Antibody substitutions against an ASCH domain-containing protein

The target is an ASCH domain-containing protein from Eubacteriales: MITKDNFIETTMKRLKKLEEGQCIIIKTYKKDRSLTIERLKDEQVNVYEEGFENKVYKDIKENELKKLLKMLGRIEFPRSHSLWLQVTNQKEN

The starting antibody Fv, numbered sequentially along each chain, is: VH: QVQLVQSGGGVVQPRRSLRLSCAASGFTFSSDDMHWVRQAPGKGLEWVAVIKKDGDQKYYADSVKGRFTVSRDNSKNTLYLQMNSLRAEDTSVYYCARRGRVEITPSGVRPSSWTWGQGTLVTVSS VL: QPVLTQPPSASGSPGQRVTISCSGSSSVIASFPPNWYQQLPGTAPKLLIYSTDERASGVPDRFSGSKSGTSASLAISGLQSEDEAVYYCAAPDDRSAKILVFGGGTKLTVL

The two are predicted to dock like this:
Amino acid sequence: MITKDNFIETTMKRLKKLEEGQCIIIKTYKKDRSLTIERLKDEQVNVYEEGFENKVYKDIKENELKKLLKMLGRIEFPRSHSLWLQVTNQKEN
Amino acid sequence: QVQLVQSGGGVVQPRRSLRLSCAASGFTFSSDDMHWVRQAPGKGLEWVAVIKKDGDQKYYADSVKGRFTVSRDNSKNTLYLQMNSLRAEDTSVYYCARRGRVEITPSGVRPSSWTWGQGTLVTVSS
Amino acid sequence: QPVLTQPPSASGSPGQRVTISCSGSSSVIASFPPNWYQQLPGTAPKLLIYSTDERASGVPDRFSGSKSGTSASLAISGLQSEDEAVYYCAAPDDRSAKILVFGGGTKLTVL
């Protein structure tokens, strides 16, 4: 469990430890909405938005990710206080 | 081509049950959330239910909670709606629907497209 | 009552511009990007606009979307007889984790 207020910082810290193909999955408390950050090579990620919107943001540079996560947190976690964060070895479908 | 083909509608008496089916083809069914939307004769659209791609997360409109159950069989590419304790106000054309994913890349955007089934009429009448 | 409010009807002549509004609570429209759907008589709905102002695949550029505050708008320029349809806005409902809540629909008549 992490807070809405610190999820971006926690994600950025954890991302530095990921290998290519590994993912960070952030879910609402009820697990009905999620963001998935998939580590790619060359300091890039894919970001999957699965909730009120259904989008994938491909080949995002790591130095641009914080701004994207701010936007997506407003869209998908508007009333969240606590979030689930997990790391997996593969992207969920 | 992407298709959703519906079956299982008909005329039923109040308090009876009916099961609708929606067979999918032309896309990876197991990767998409699936929806039911209904439309009463001469009325607007009403969202009914969603089942998430993993099959364990289901959400319902208040008007059908406790009476309807959405389910999916990813091995058969089929979506179901079990409708119990049917009422006259459940009379509607029922649509299954799949929301497409928007793909945003540095070079462009592949826009969203919803795929809808042809609709199945359910009439609840004494 | 629906969370999203649309006028029940609208009309215009061929070649004109028509705007259809969609109003909701500040937590719905202001926070969540609306979609717009077209339903031609006897057919299933078709997505026109997603994410407030993005056209779906194959939708002509005379259809456009916008929002301001708690209101969203669908604009149709160069109105044609085939645009006669019912138009629905839709958006998520934050309080119930629903993905999609529809407005009441606006029947557009082309005079």

All structures and binding effects here are computed, and none has been tested experimentally.

Is predicted binding worse or better with light-chain Ser27 to Gly? Neither; it is about the same. Neither residue holds a steady contact with the target, so the serine hydroxyl appears dispensable. The starting design remains the incumbent.

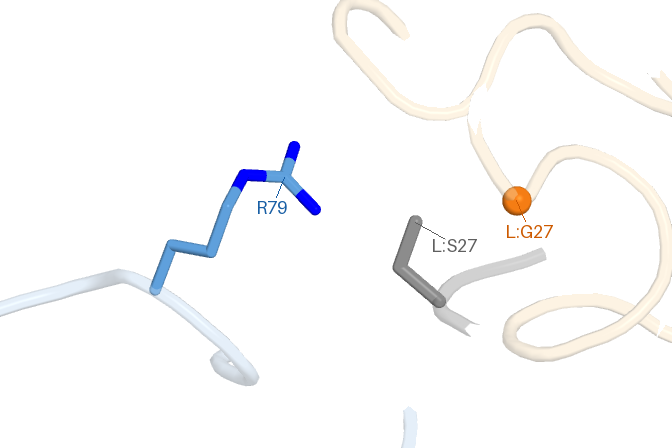
Light-chain Ser27 to Gly near target Arg79, with the old side chain gray, the new one orange and the target blue. These views use one predicted model apiece and draw its polar contacts as dashes; only those that persist from model to model count as bonds in the text.

Does heavy-chain Arg99 to Tyr give the target a stronger predicted partner than the incumbent? No, a far weaker one. Arginine hydrogen-bonds to the backbone of target Gly51 and Phe52, and lies against Asn54 while bonding to it through its own backbone. Tyrosine only grazes Asn54. Its rigid ring probably cannot replace arginine's flexible reach and hydrogen-bond donors.

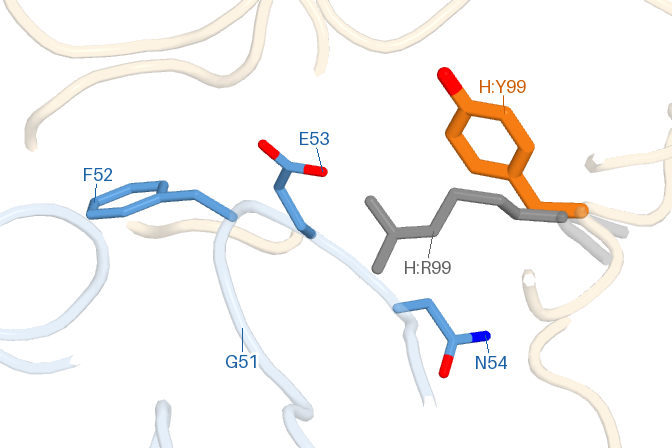
Heavy-chain Arg99 to Tyr, with target Gly51, Phe52, Glu53 and Asn54.

What is the impact of heavy-chain Arg101 to His on predicted binding strength? It is essentially unaffected. Histidine stays against target Asn54 and Val56 but gives up the Glu50 salt bridge, the Asn54 hydrogen bond and the Lys55 contact. Removing a positive charge near target Lys91 may offset these losses. Arg101 stays.

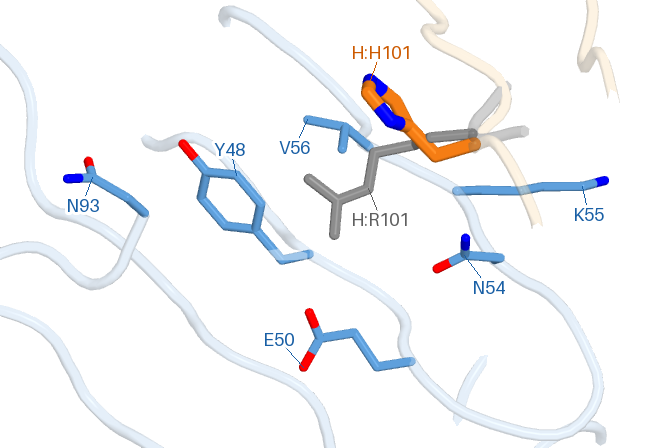
Heavy-chain Arg101 to His, with target Glu50, Asn54, Lys55 and Val56.

Is modeled binding worse or better with light-chain Phe32 to Tyr? Better. Both rings rest against target Phe52, and the tyrosine drops a contact with Pro78. Its hydroxyl may suit the polar surroundings near target Arg79, though the contacts in this model do not explain the gain. This mutant becomes the incumbent.

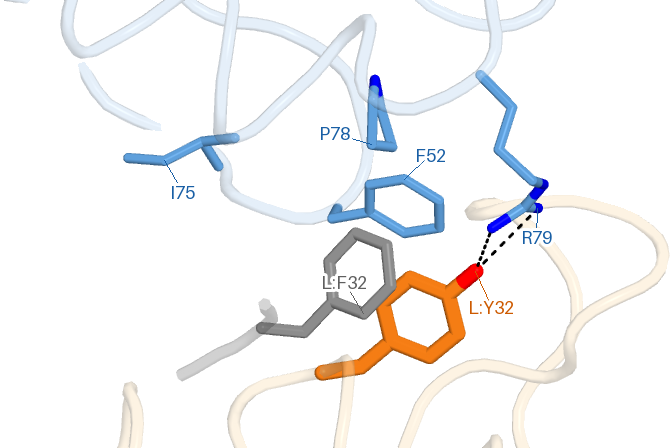
Light-chain Phe32 to Tyr, with target Phe52, Pro78 and Arg79.

Is heavy-chain Lys52 to Arg expected to make a stronger partner for the target? Yes, a stronger one. Lysine donates a hydrogen bond to the backbone of target Lys31, whereas arginine merely brushes Lys31 and Asp32, so the contacts offer no clear reason. Arg52 is carried forward.

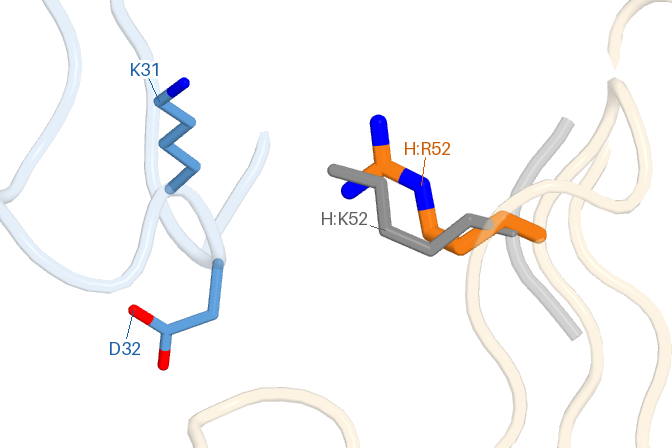
Heavy-chain Lys52 to Arg, with target Lys31 and Asp32.

How do heavy-chain Arg52 to Leu and Glu103 to Ile together affect computed binding strength? It increases. Leu52 settles against target Asp32, which arginine only skimmed. Ile103 keeps glutamate's contacts with target Val56 and Lys58 but loses its salt bridge to Lys58. Elsewhere, heavy-chain Gln57 gains a hydrogen bond to the target's Lys31 backbone. Nonpolar packing may be worth more than charge here, but neither substitution can be credited alone. Both join the incumbent.

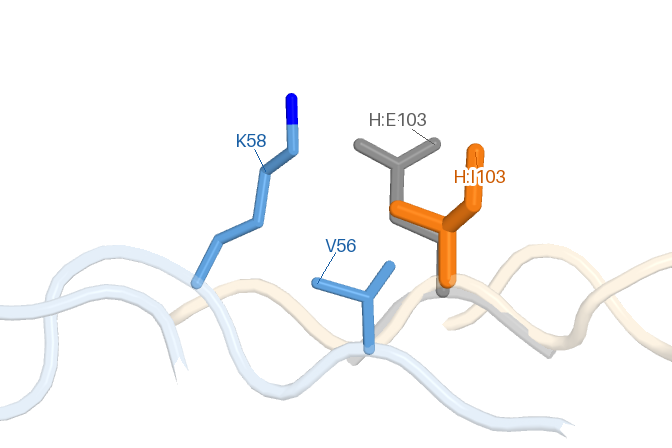
Heavy-chain Glu103 to Ile, with target Val56 and Lys58.

Is predicted binding worse or better with heavy-chain Gly100 to His? Worse. Both residues make only glancing contact with target Asn54, but neighboring heavy-chain Arg99 loses its backbone hydrogen bond to that residue, and heavy-chain Leu52 leaves target Asp32. The loop may need glycine's small size or backbone freedom, and Gly100 is kept.

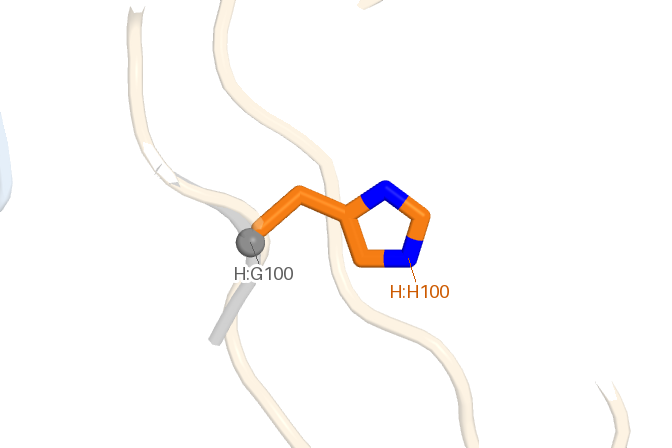
Heavy-chain Gly100 to His, with no target residue near enough to be drawn.

Would heavy-chain Tyr59 to Phe give the target a stronger partner in the model? No, a roughly equivalent one. Either ring sits at the fringe of target Asp32, so the hydroxyl seems to contribute little. The incumbent stands.

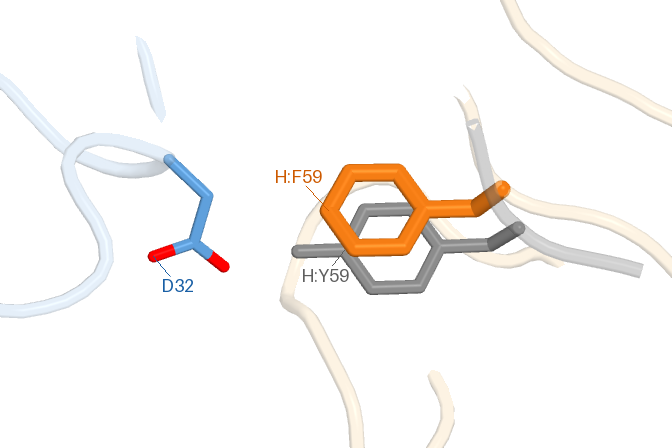
Heavy-chain Tyr59 to Phe, with target Asp32.

What does light-chain Ser96 to Asn do to expected binding strength? It leaves it much the same. Serine hydrogen-bonds to target Asp32, which asparagine hardly reaches. New bonds elsewhere, including one from the light-chain Asp94 backbone to target Arg79, may compensate. Ser96 stays.

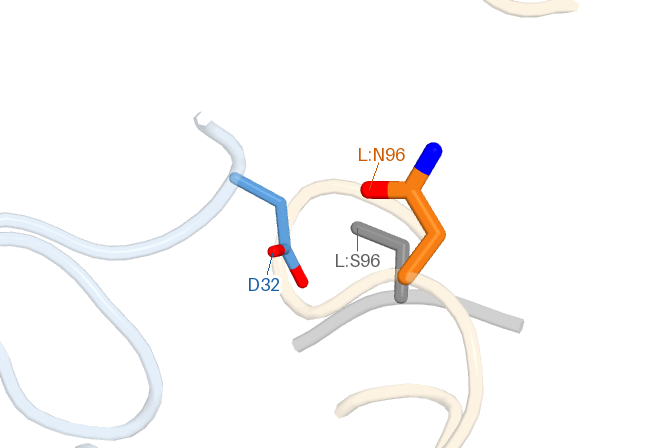
Light-chain Ser96 to Asn, with target Asp32.

Is modeled binding worse or better with heavy-chain Arg101 to Asp and Ile104 to Gly? Far worse, and the mutant cannot be placed reliably on the target. In the incumbent, Arg101 forms a salt bridge with target Glu50, while Ile104 lies against Tyr57 and pairs its backbone with Val56 and Lys58. Aspartate could repel Glu50, and glycine could loosen the pairing as well as remove the packing. Their effects cannot be separated, and neither is kept.

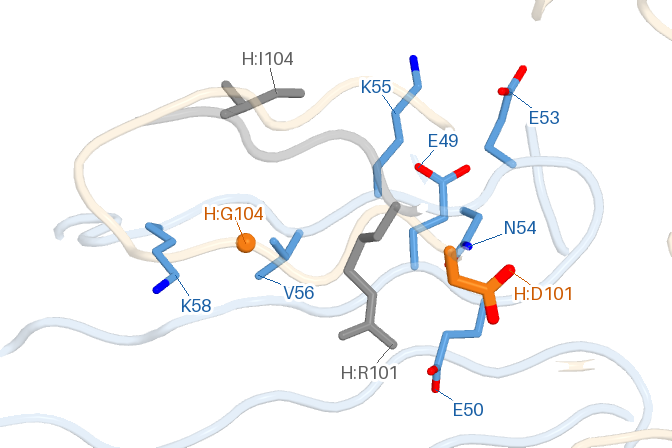
Heavy-chain Arg101 to Asp and Ile104 to Gly, laid onto the incumbent's pose, with target Glu50, Asn54, Lys55, Val56 and Lys58.

Does heavy-chain Arg99 to Leu make a stronger predicted partner than the incumbent? No, a much weaker one. The backbone hydrogen bond to target Asn54 survives, but leucine's side chain cannot bond to the backbone of Gly51 and Phe52. Together with the tyrosine result, this suggests that the site needs arginine's polar tip and that bulk is no substitute.

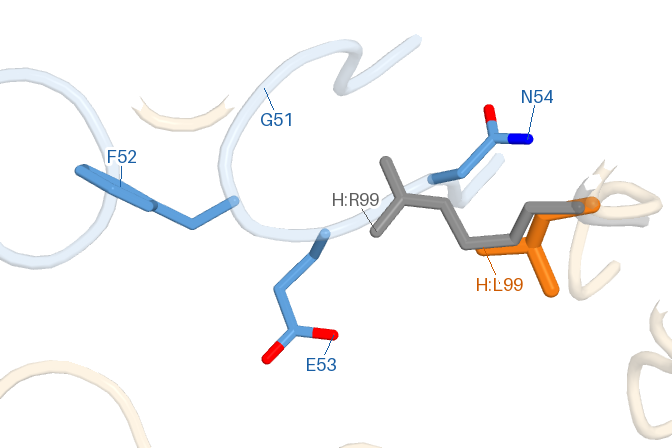
Heavy-chain Arg99 to Leu, with target Gly51, Phe52, Glu53 and Asn54.

What is the combined impact of heavy-chain Leu52 to Lys and Arg101 to Tyr on computed binding strength? It decreases. Lysine loses leucine's hold on target Asp32 and finds no steady replacement. Tyr101 still covers target Tyr48 and Asn54 through Val56, but trades the Glu50 salt bridge for a hydrogen bond. Heavy-chain Arg99 also loses its bond to target Gly51. Lysine's earlier showing makes position 52 a plausible cause, though either substitution could contribute. The incumbent is retained.

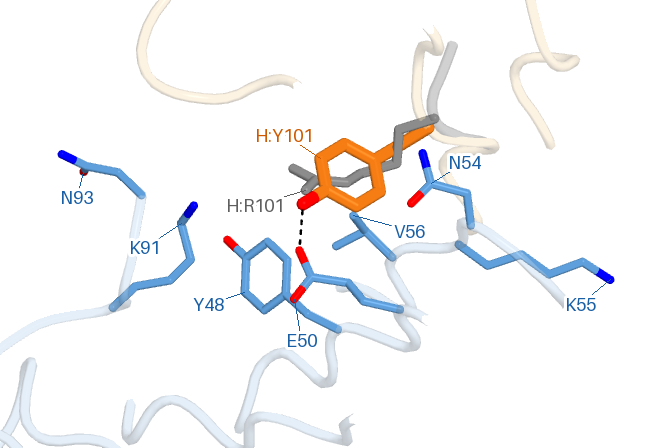
Heavy-chain Arg101 to Tyr, with target Tyr48, Glu50, Asn54, Lys55 and Val56.

Is predicted binding worse or better with heavy-chain Ser31 to Tyr and light-chain Tyr32 to Pro? Neither; it hardly changes. Tyr31 still touches target Asn93 but lacks serine's hydrogen bond to its backbone. Pro32 keeps the contact with target Phe52 but loses a hydrogen bond to Arg79 that Tyr32 makes in the current incumbent. The preserved packing may be enough, or the substitutions may offset each other. Neither is adopted.

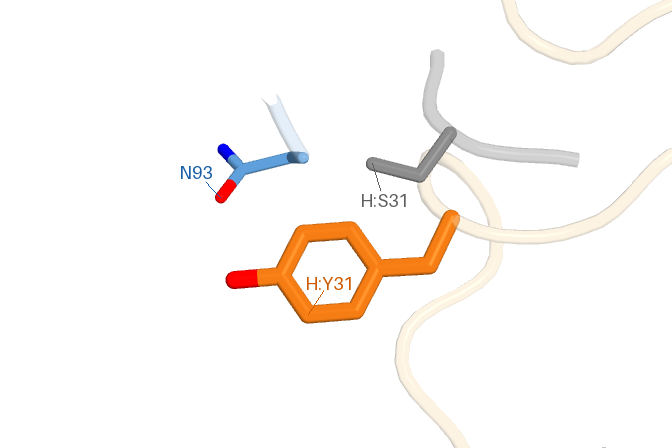
Heavy-chain Ser31 to Tyr, with target Asn93.

Is the target expected to find a stronger partner with heavy-chain Lys53 to Arg? No, a comparable one. Both residues form a salt bridge with target Glu50, and arginine adds one with Glu92. That residue lies near the end of the target chain, where mobility may limit the benefit. Lys53 stays.

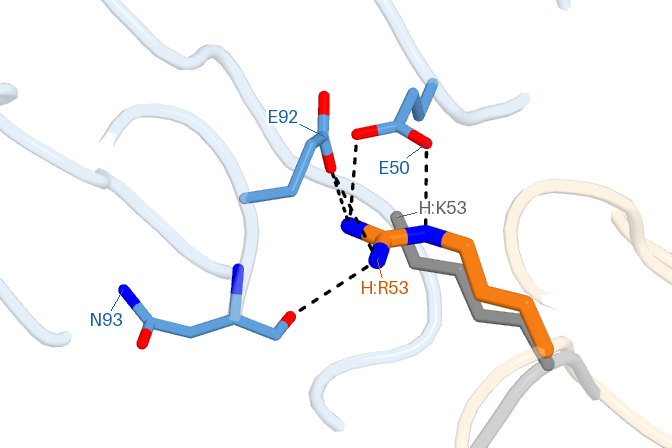
Heavy-chain Lys53 to Arg, with target Glu50, Glu92 and Asn93.

How does light-chain Ser96 to Arg affect modeled binding strength? It is about unchanged. Arginine gives up the hydrogen bond to target Asp32 and brings a positive charge near target Lys30. Its light-chain neighbors lose backbone bonds to those residues, while light-chain Asp94 gains one to target Arg79. As with asparagine, this loop seems able to trade contacts at little cost. The incumbent stands.

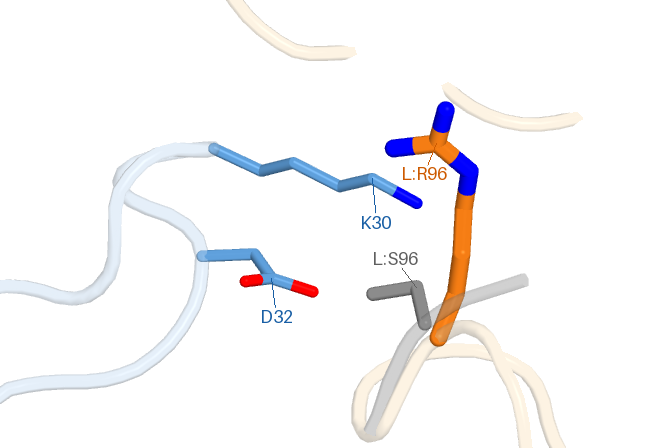
Light-chain Ser96 to Arg, with target Lys30 and Asp32.

Is computed binding worse or better with heavy-chain Pro106 to Leu? Neither; it stays about level. Proline rests against target Asp59, while leucine has no lasting contact, which suggests this edge of the interface matters little. Pro106 is kept.

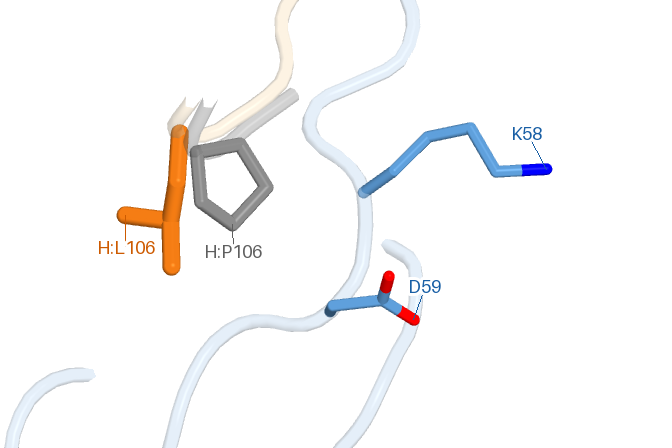
Heavy-chain Pro106 to Leu, with target Lys58 and Asp59.

The best design carries light-chain Phe32 to Tyr with heavy-chain Lys52 to Leu and Glu103 to Ile. It has a confidently modeled interface and is predicted to bind far better than the start: VH: QVQLVQSGGGVVQPRRSLRLSCAASGFTFSSDDMHWVRQAPGKGLEWVAVILKDGDQKYYADSVKGRFTVSRDNSKNTLYLQMNSLRAEDTSVYYCARRGRVIITPSGVRPSSWTWGQGTLVTVSS VL: QPVLTQPPSASGSPGQRVTISCSGSSSVIASYPPNWYQQLPGTAPKLLIYSTDERASGVPDRFSGSKSGTSASLAISGLQSEDEAVYYCAAPDDRSAKILVFGGGTKLTVL

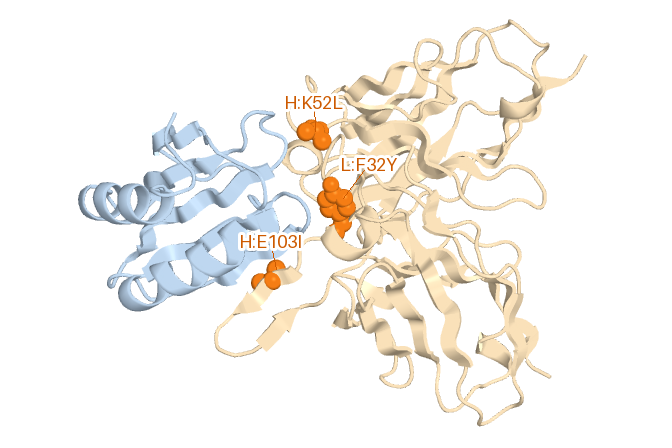
The final complex, with the target pale blue, the binder pale orange and side chains that differ from the start as orange spheres.

The predictions favor a heavy-chain loop that runs along the target's Asn54 to Lys58 strand, paired to it through the backbones of Val102 and Ile104. In that loop they favor Arg99 for bonding to the backbone of target Gly51 and Phe52, glycine at 100, and arginine or histidine at 101. Nonpolar side chains at heavy-chain 52 and 103, favored as a pair, meet target Asp32 and the Val56 and Lys58 surface. Either lysine or arginine at heavy-chain 53 can pair with target Glu50.

On the light chain, the models favor packing around target Phe52, with tyrosine preferred to phenylalanine at position 32. Light-chain 27 and 96 and heavy-chain 59 and 106 tolerate the substitutions tried, without gain. The predictions argue most strongly against tyrosine or leucine at heavy-chain 99 and against combining Asp101 with Gly104 on that chain. They also disfavor heavy-chain His100, and heavy-chain Lys52 together with Tyr101.